Design review of a minibinder against the cytochrome c subunit of the cytochrome bc1 complex

The starting design is a 67-residue helical minibinder that lays its second helix against the cytochrome c subunit of the cytochrome bc1 complex, with support from its third. All structures and outcomes here are computed from models of the interface, not measured.

Target sequence: MKNTIRLAAVLLATTVSPVSAESDLRMGERLYQENCASCHGANLEGQPDWRTRLPNGRLPAPPHDASGHTWHHTDRVLFDIVKRGPAAIVGAGYESDMPGYEGVLTDDEITSIVDYIKSTWPDKERAFQSERTREDQQAKP

Starting design: MTAEEVMEEILEKVAKILKERGNEKYIELAQYLDWLLVEHRLDKELGASSDRITIQEMIDKANELLN

The two are predicted to dock like this:
């Protein structure tokens, strides 16, 4: 009885890790489709002519696939862009149609969205972004 | 390449494009530069390293327009 309860708690902790990873990617995909896809595309393709300013001066939503720039940014930068929104980061009156999701999505939900986007990248882009993230983590105090 | 060296190269290429290609190429370069500067500012404001990829893309775009 006592040994069975303690072993079950340990086993539950060890078995959650693989299931949590799959659950996080499915959660990330769902949250991406619900919160991001209307602008960034259901297939991460972005808007037409996404490098050209709209008549109101704002930029259209860029791709999150390999054709865009998302894979150039570190995990920390991607997380902060989603949480705070581009206007808050750039400052100086910069206008963006992309909101910050602080208070709308939790940190874990934002991380799951970022992880989903990364899971769609070809090996080269994913490896490049992983190395940039590693370098960024080593530069922090 | 130092940030000063990159800035000098970019300015030289932009000046050449403005003199040679006329308004259409100027508008295209300005739109591309506007977009890349937003990407650069996102990294910079968050304390990420200077983005050599962004700088190299500015150089490559200027070279594309000159050829």
């Amino acid at each position: 009885m006592k040994n069975t309860i303690r072993l079950a708690a340990v086993l539950l902790a060890t078995t959650v890790s693989p299931v949590s990873a799959e659950s996080d990617l499915r959660m990330g995909e769902r949250l991406y489709q619900e919160n991001c896809a209307s602008c960034h595309g259901a297939n991460l393709e972005g808007q037409p002519d996404w490098r050209t300013r709209l008549p109101n001066g704002r930029l259209p939503a860029p791709p999150h696939d390999a054709s865009g720039h998302t894979w150039h940014h570190t995990d920390r930068v991607l997380f902060d862009i989603v949480k705070r929104g581009p206007a808050a980061i750039v400052g100086a009156g910069y206008e963006s149609d992309m909101p910050g999701y602080e208070g709308v999505l939790t940190d874990d939900e934002i991380t799951s969205i970022v992880d989903y986007i990364k899971s769609t990248w070809p090996d080269k882009e994913r490896a490049f972004q992983s190395e940039r993230t590693r370098e960024d983590q080593q530069a922090k105090p | 390449m130092t940030a000063e060296e990159v800035m000098e190269e970019i300015l030289e290429k932009v000046a050449k494009i403005l003199k040679e290609r006329g308004n259409e190429k100027y508008i295209e370069l300005a739109q591309y530069l506007d977009w890349l500067l937003v990407e650069h500012r996102l990294d910079k404001e968050l304390g990420a390293s200077s983005d050599r990829i962004t700088i190299q893309e500015m150089i490559d775009k200027a070279n594309e327009l000159l050829n």

Along helix 2, the binder's Trp35 rests against target Trp50, Arg51, Leu59 and His69, and Asp34 forms a salt bridge with target Arg53. Binder Glu39 and Asp43 hydrogen-bond to target His73, while Leu42 and Leu46 cover a largely nonpolar patch that includes target Val77, Ile81, Pro86, Ile89 and Val90. From helix 3, Ile53 meets target His72 and Phe128, and Glu57 hydrogen-bonds to target His69.

The first candidate, with glutamate in place of Ile53, ranks better. The new side chain stays against target His72 and Phe128, adding a hydrogen bond to the histidine and a salt bridge to target Arg132. A carboxylate appears to use polar partners that isoleucine cannot, and this candidate becomes the baseline.

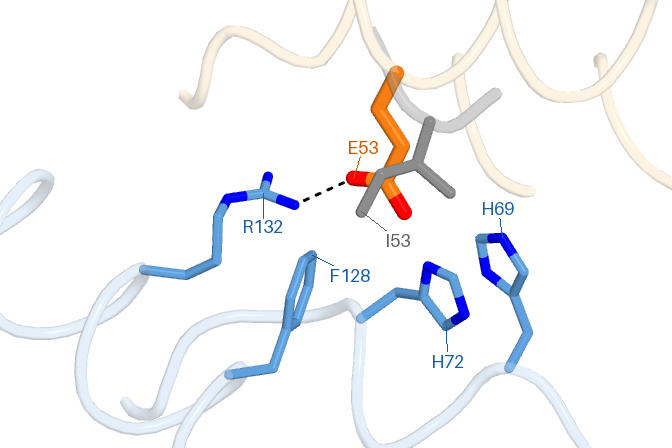
Glutamate (orange) in place of Ile53 (gray), with target His69, His72, Phe128 and Arg132 in blue. These views use one predicted model apiece and draw its polar contacts as dashes; the text counts only contacts that most of the models share.

Tyrosine in place of Glu39 is predicted to destabilize the complex severely. In the baseline, this helix 2 glutamate hydrogen-bonds to target His69 and His73. The ring lies against both, and against target His72, but makes neither bond, suggesting that surface contact is a poor substitute for polar pairing here.

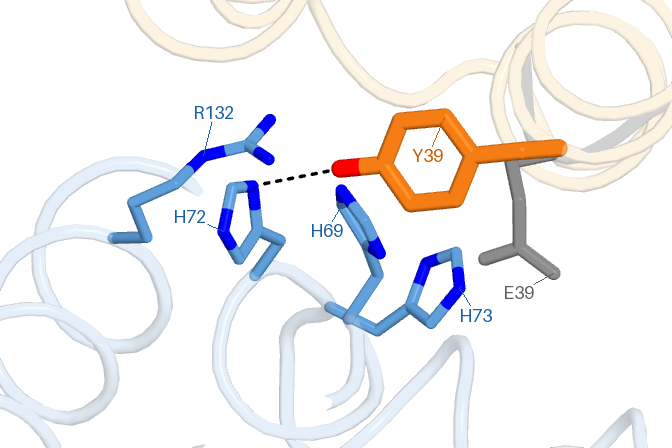
Tyrosine in place of Glu39, beside target His69, His72 and His73.

With serine in place of Ala48, in the loop after helix 2, the predicted effect is negative. Alanine only grazes target Arg76, Val77 and Asp136, and serine brushes the first two. Hydrogen bonds appear elsewhere, but binder Leu42 loses target Ile81, so even a small addition may disturb how the helix sits.

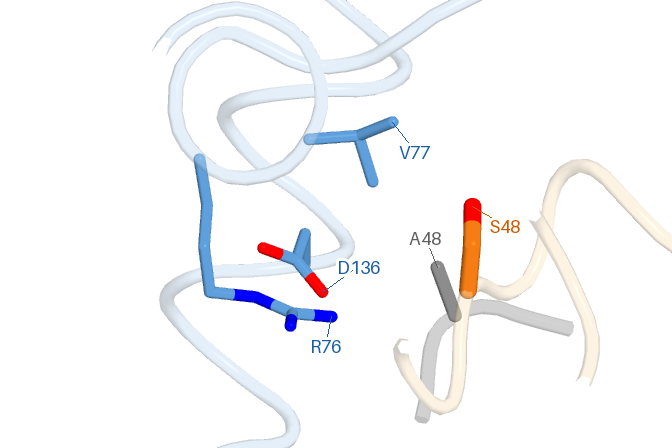
Serine in place of Ala48, near target Arg76, Val77 and Asp136.

Lysine in place of Glu45, late in helix 2, ranks worse. It keeps the contact with target Ile89 and also reaches Val90, so lost packing is not the explanation. The charge reversal may be unwelcome near target Arg76 and Arg84.

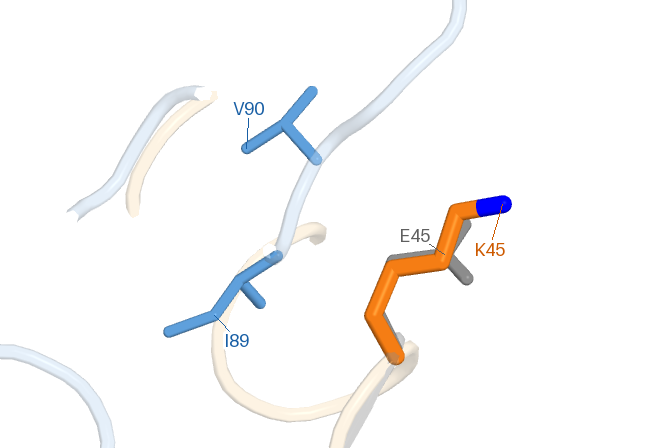
Lysine in place of Glu45, with target Ile89 and Val90.

Phenylalanine in place of Arg41 is predicted to diminish binding. The arginine reaches from helix 2 to hydrogen-bond with the backbone of target Val90, whereas the ring finds no lasting partner. A long, flexible side chain probably spans this gap more easily.

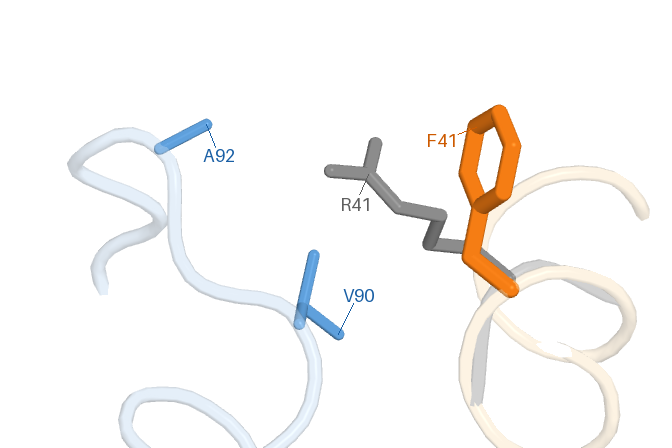
Phenylalanine in place of Arg41, near target Val90 and Ala92.

Alanine in place of Leu46 leaves the ranking about level, and the baseline stands. Leucine lies against target Val77, Asp80 and Ile89, with a backbone hydrogen bond to Arg76, while alanine makes only glancing contacts. Binder Glu45 leaves target Ile89 to form a backbone hydrogen bond and a salt bridge with Arg76, which may offset the loss.

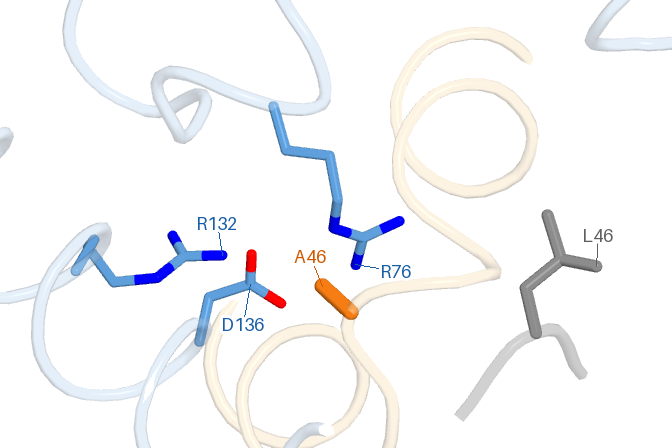
Alanine in place of Leu46, with the old binder overlaid on the new pose near target Arg76, Arg132 and Asp136.

Threonine in place of Ala48 has a strongly negative predicted effect. Where alanine sits lightly by target Arg76, Val77 and Asp136, the mutated binder cannot be placed reliably at all. The loop may have no room for a branched side chain.

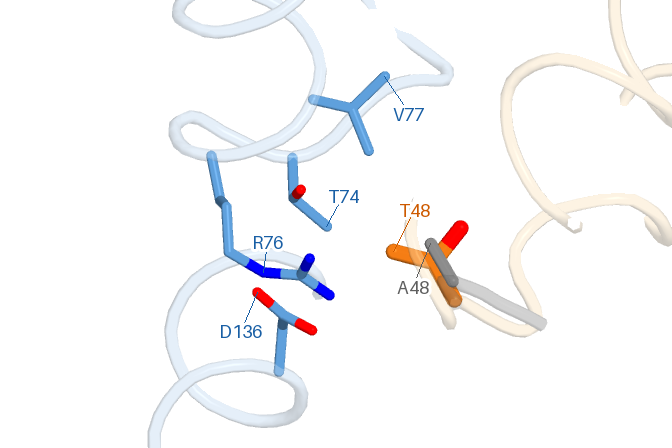
Threonine in place of Ala48, with target Thr74, Arg76, Val77 and Asp136.

Tyrosine in place of Leu42 is predicted to be roughly neutral and is not carried forward. The ring keeps leucine's contacts with target Ile81, Pro86 and Val90, and trades Ile89 for His73. This nonpolar patch seems to accept a larger residue without rewarding it.

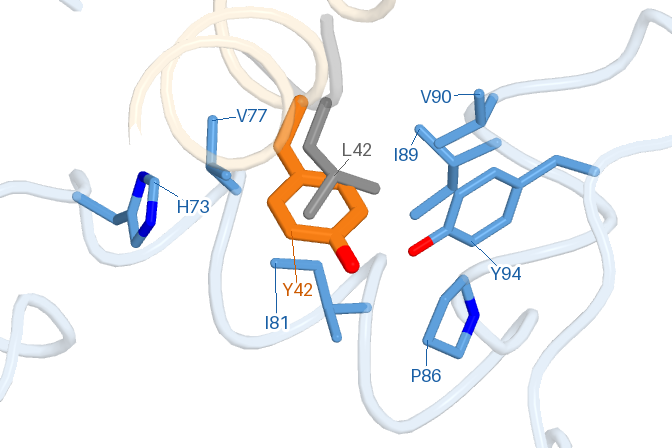
Tyrosine in place of Leu42, among target His73, Ile81, Pro86, Ile89 and Val90.

The candidate with lysine in place of Glu39 ranks far worse, and its position on the target becomes uncertain. Lysine cannot accept hydrogen bonds as glutamate can. Together with the tyrosine result, this suggests that target His69 and His73 favor a carboxylate here.

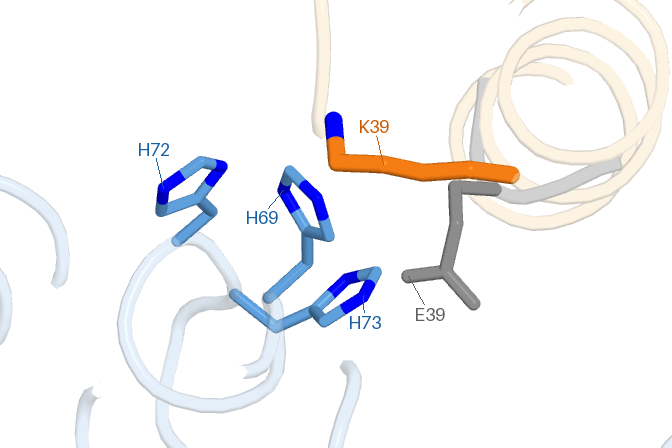
Lysine in place of Glu39, beside target His69, His72 and His73.

Arginine in place of Ala48 is predicted to destabilize the complex greatly. Target Asp136 might seem an available partner, but no dependable bound arrangement emerges. Serine, threonine and arginine all exceed alanine in size, so a shortage of space is a plausible common cause.

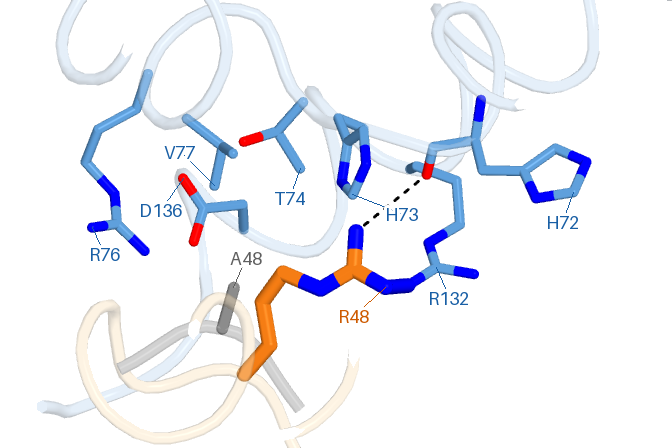
Arginine in place of Ala48, with target residues including Arg76, Val77, Arg132 and Asp136.

Putting tryptophan in place of Glu45 sharply diminishes predicted binding. Glutamate's contact with target Ile89 could suggest room for a hydrophobic ring, yet the model yields no trustworthy placement, leaving no new contacts to explain the loss.

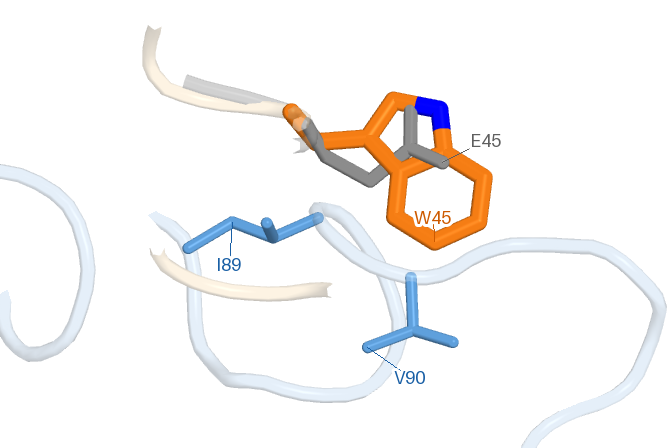
Tryptophan in place of Glu45, near target Ile89 and Val90.

Threonine in place of Gln31, on helix 2, makes little difference to the ranking and is not kept. It settles against target Arg51 and Thr52, which glutamine only skims. Nearby gains and losses may cancel: binder Trp35, for example, picks up target Pro62 and Gly68 but gives up Arg51.

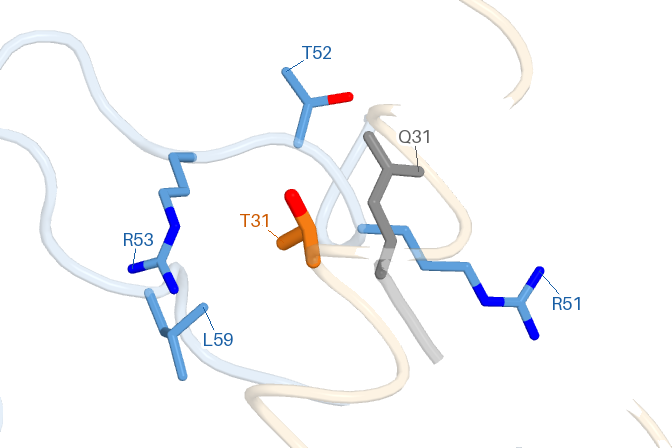
Threonine in place of Gln31, with target Arg51, Thr52, Arg53 and Leu59.

For tryptophan in place of Glu53, the predicted effect is negative. The ring leans on target His69 and His72 but forfeits the hydrogen bond to His72 and the salt bridge to Arg132. Binder Asp34 also loses its bridge to target Arg53. As with the original isoleucine, hydrophobic contact seems worth less here than charge pairing.

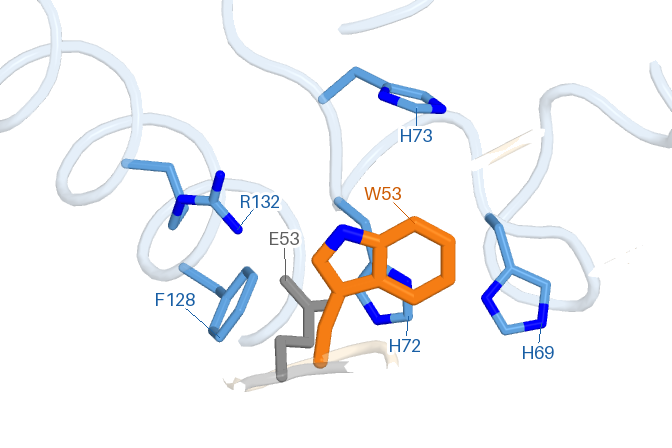
Tryptophan in place of Glu53, among target His69, His72, Phe128 and Arg132.

Tyrosine in place of Glu45 ranks much worse. The baseline's contact with target Ile89 gives way to a complex too uncertain to interpret. The parallel with tryptophan suggests that this position tolerates aromatic bulk, or the loss of its acid, poorly.

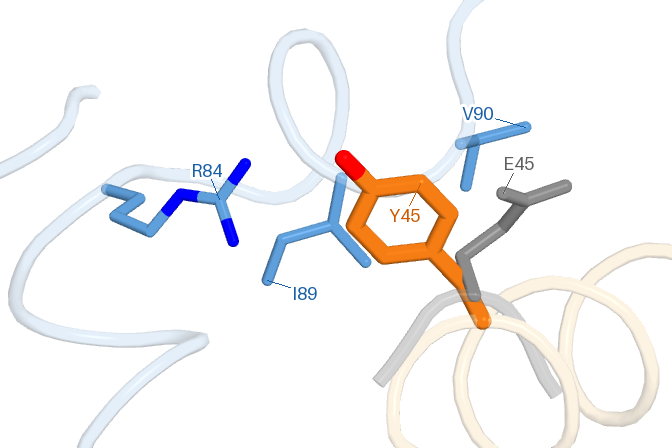
Tyrosine in place of Glu45, near target Arg84, Ile89 and Val90.

Isoleucine in place of Tyr26 is predicted to boost binding substantially. Neither residue, early in helix 2, makes a persistent contact with the target. Binder Glu57 gains packing against target His69 and binder Trp35 loses target Leu59, shifts that hardly explain so large a gain. An effect on the binder's own fold is possible. The mutation joins Glu53 in the baseline.

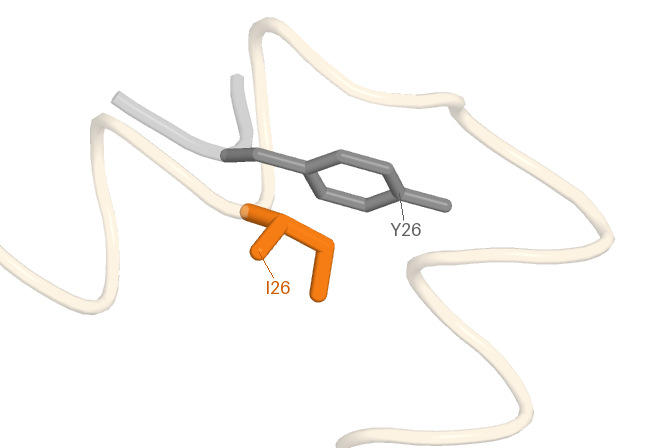
Isoleucine in place of Tyr26, with no target residue close enough to show.

Histidine in place of Asp43 is predicted to destabilize the new baseline's complex markedly. It retains a hydrogen bond to target His73 and presses against that ring, but binder Glu39 loses its hold on target His69, and binder Leu42 parts from target Ile81. The larger side chain may preserve its own bond at its neighbors' expense.

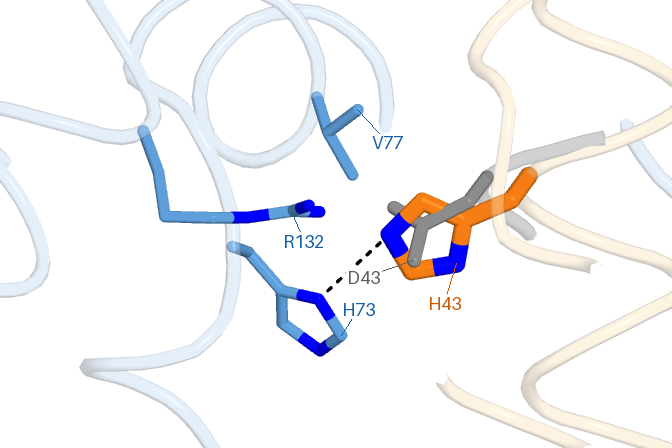
Histidine in place of Asp43, with target His73, Val77 and Arg132.

With lysine in place of Arg41, predicted binding is essentially unchanged, so arginine stays. In this baseline arginine rests against target Val90, and lysine does the same. Unlike phenylalanine, it preserves the flexible reach and positive charge that apparently suit the position.

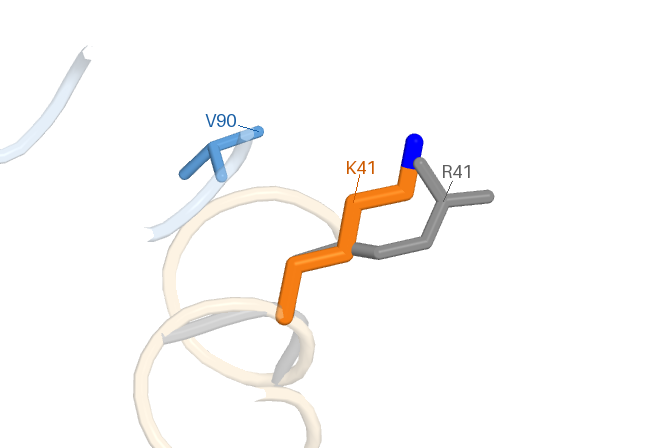
Lysine in place of Arg41, beside target Val90.

Lysine in place of Glu45, now alongside Ile26, again ranks worse. It adds target Val90 to the Ile89 contact, and binder Trp35 regains target Leu59. The repeated loss despite extra packing suggests that the negative charge matters.

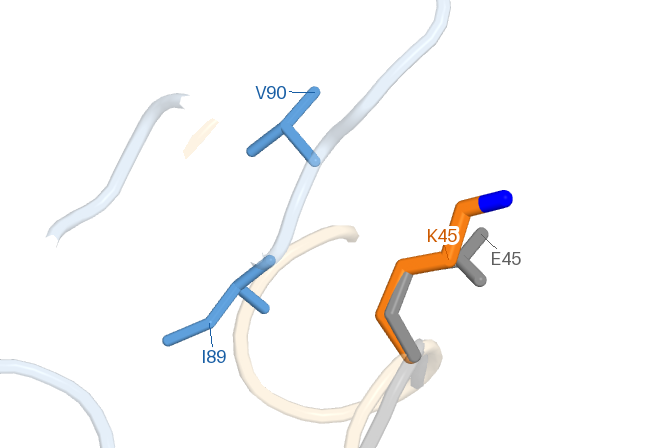
Lysine in place of Glu45, shown with target Ile89 and Val90.

The best design overall carries glutamate in place of Ile53 and isoleucine in place of Tyr26. It ranks far better than the start, and its interface is predicted with confidence.

Final design: MTAEEVMEEILEKVAKILKERGNEKIIELAQYLDWLLVEHRLDKELGASSDRETIQEMIDKANELLN

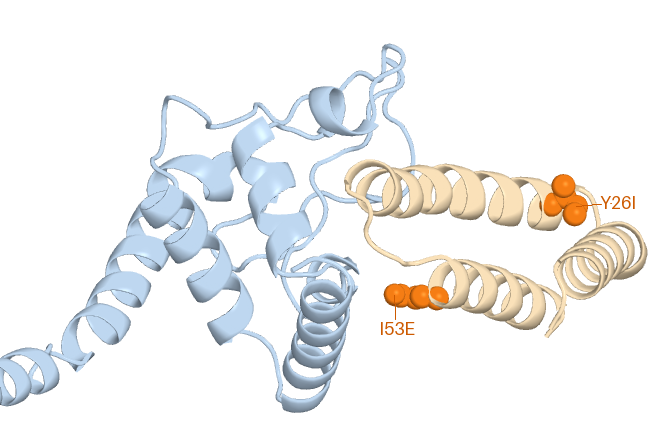
The final complex, with the target pale blue, the binder pale orange, and the Ile26 and Glu53 side chains as orange spheres.

The predictions favor a binder that presents acidic side chains to this target's histidines: Glu39 to target His69 and His73, Asp43 to His73, and Glu53 to His72 and the nearby Arg132. Aromatic residues fare worse at all three positions, as does lysine at 39. Binder Asp34, Trp35 and Glu57 also contribute contacts, though no mutation tests them.

On the target's nonpolar patch, leucine and tyrosine serve about equally at binder position 42, and Leu46 can shrink to alanine as its neighbor rearranges. Position 41 suits arginine or lysine over phenylalanine. The models favor keeping Glu45 over lysine or an aromatic ring, and avoiding anything larger than alanine at position 48. Away from the interface, they strongly prefer isoleucine to tyrosine at position 26, so residues that do not touch the target deserve attention too.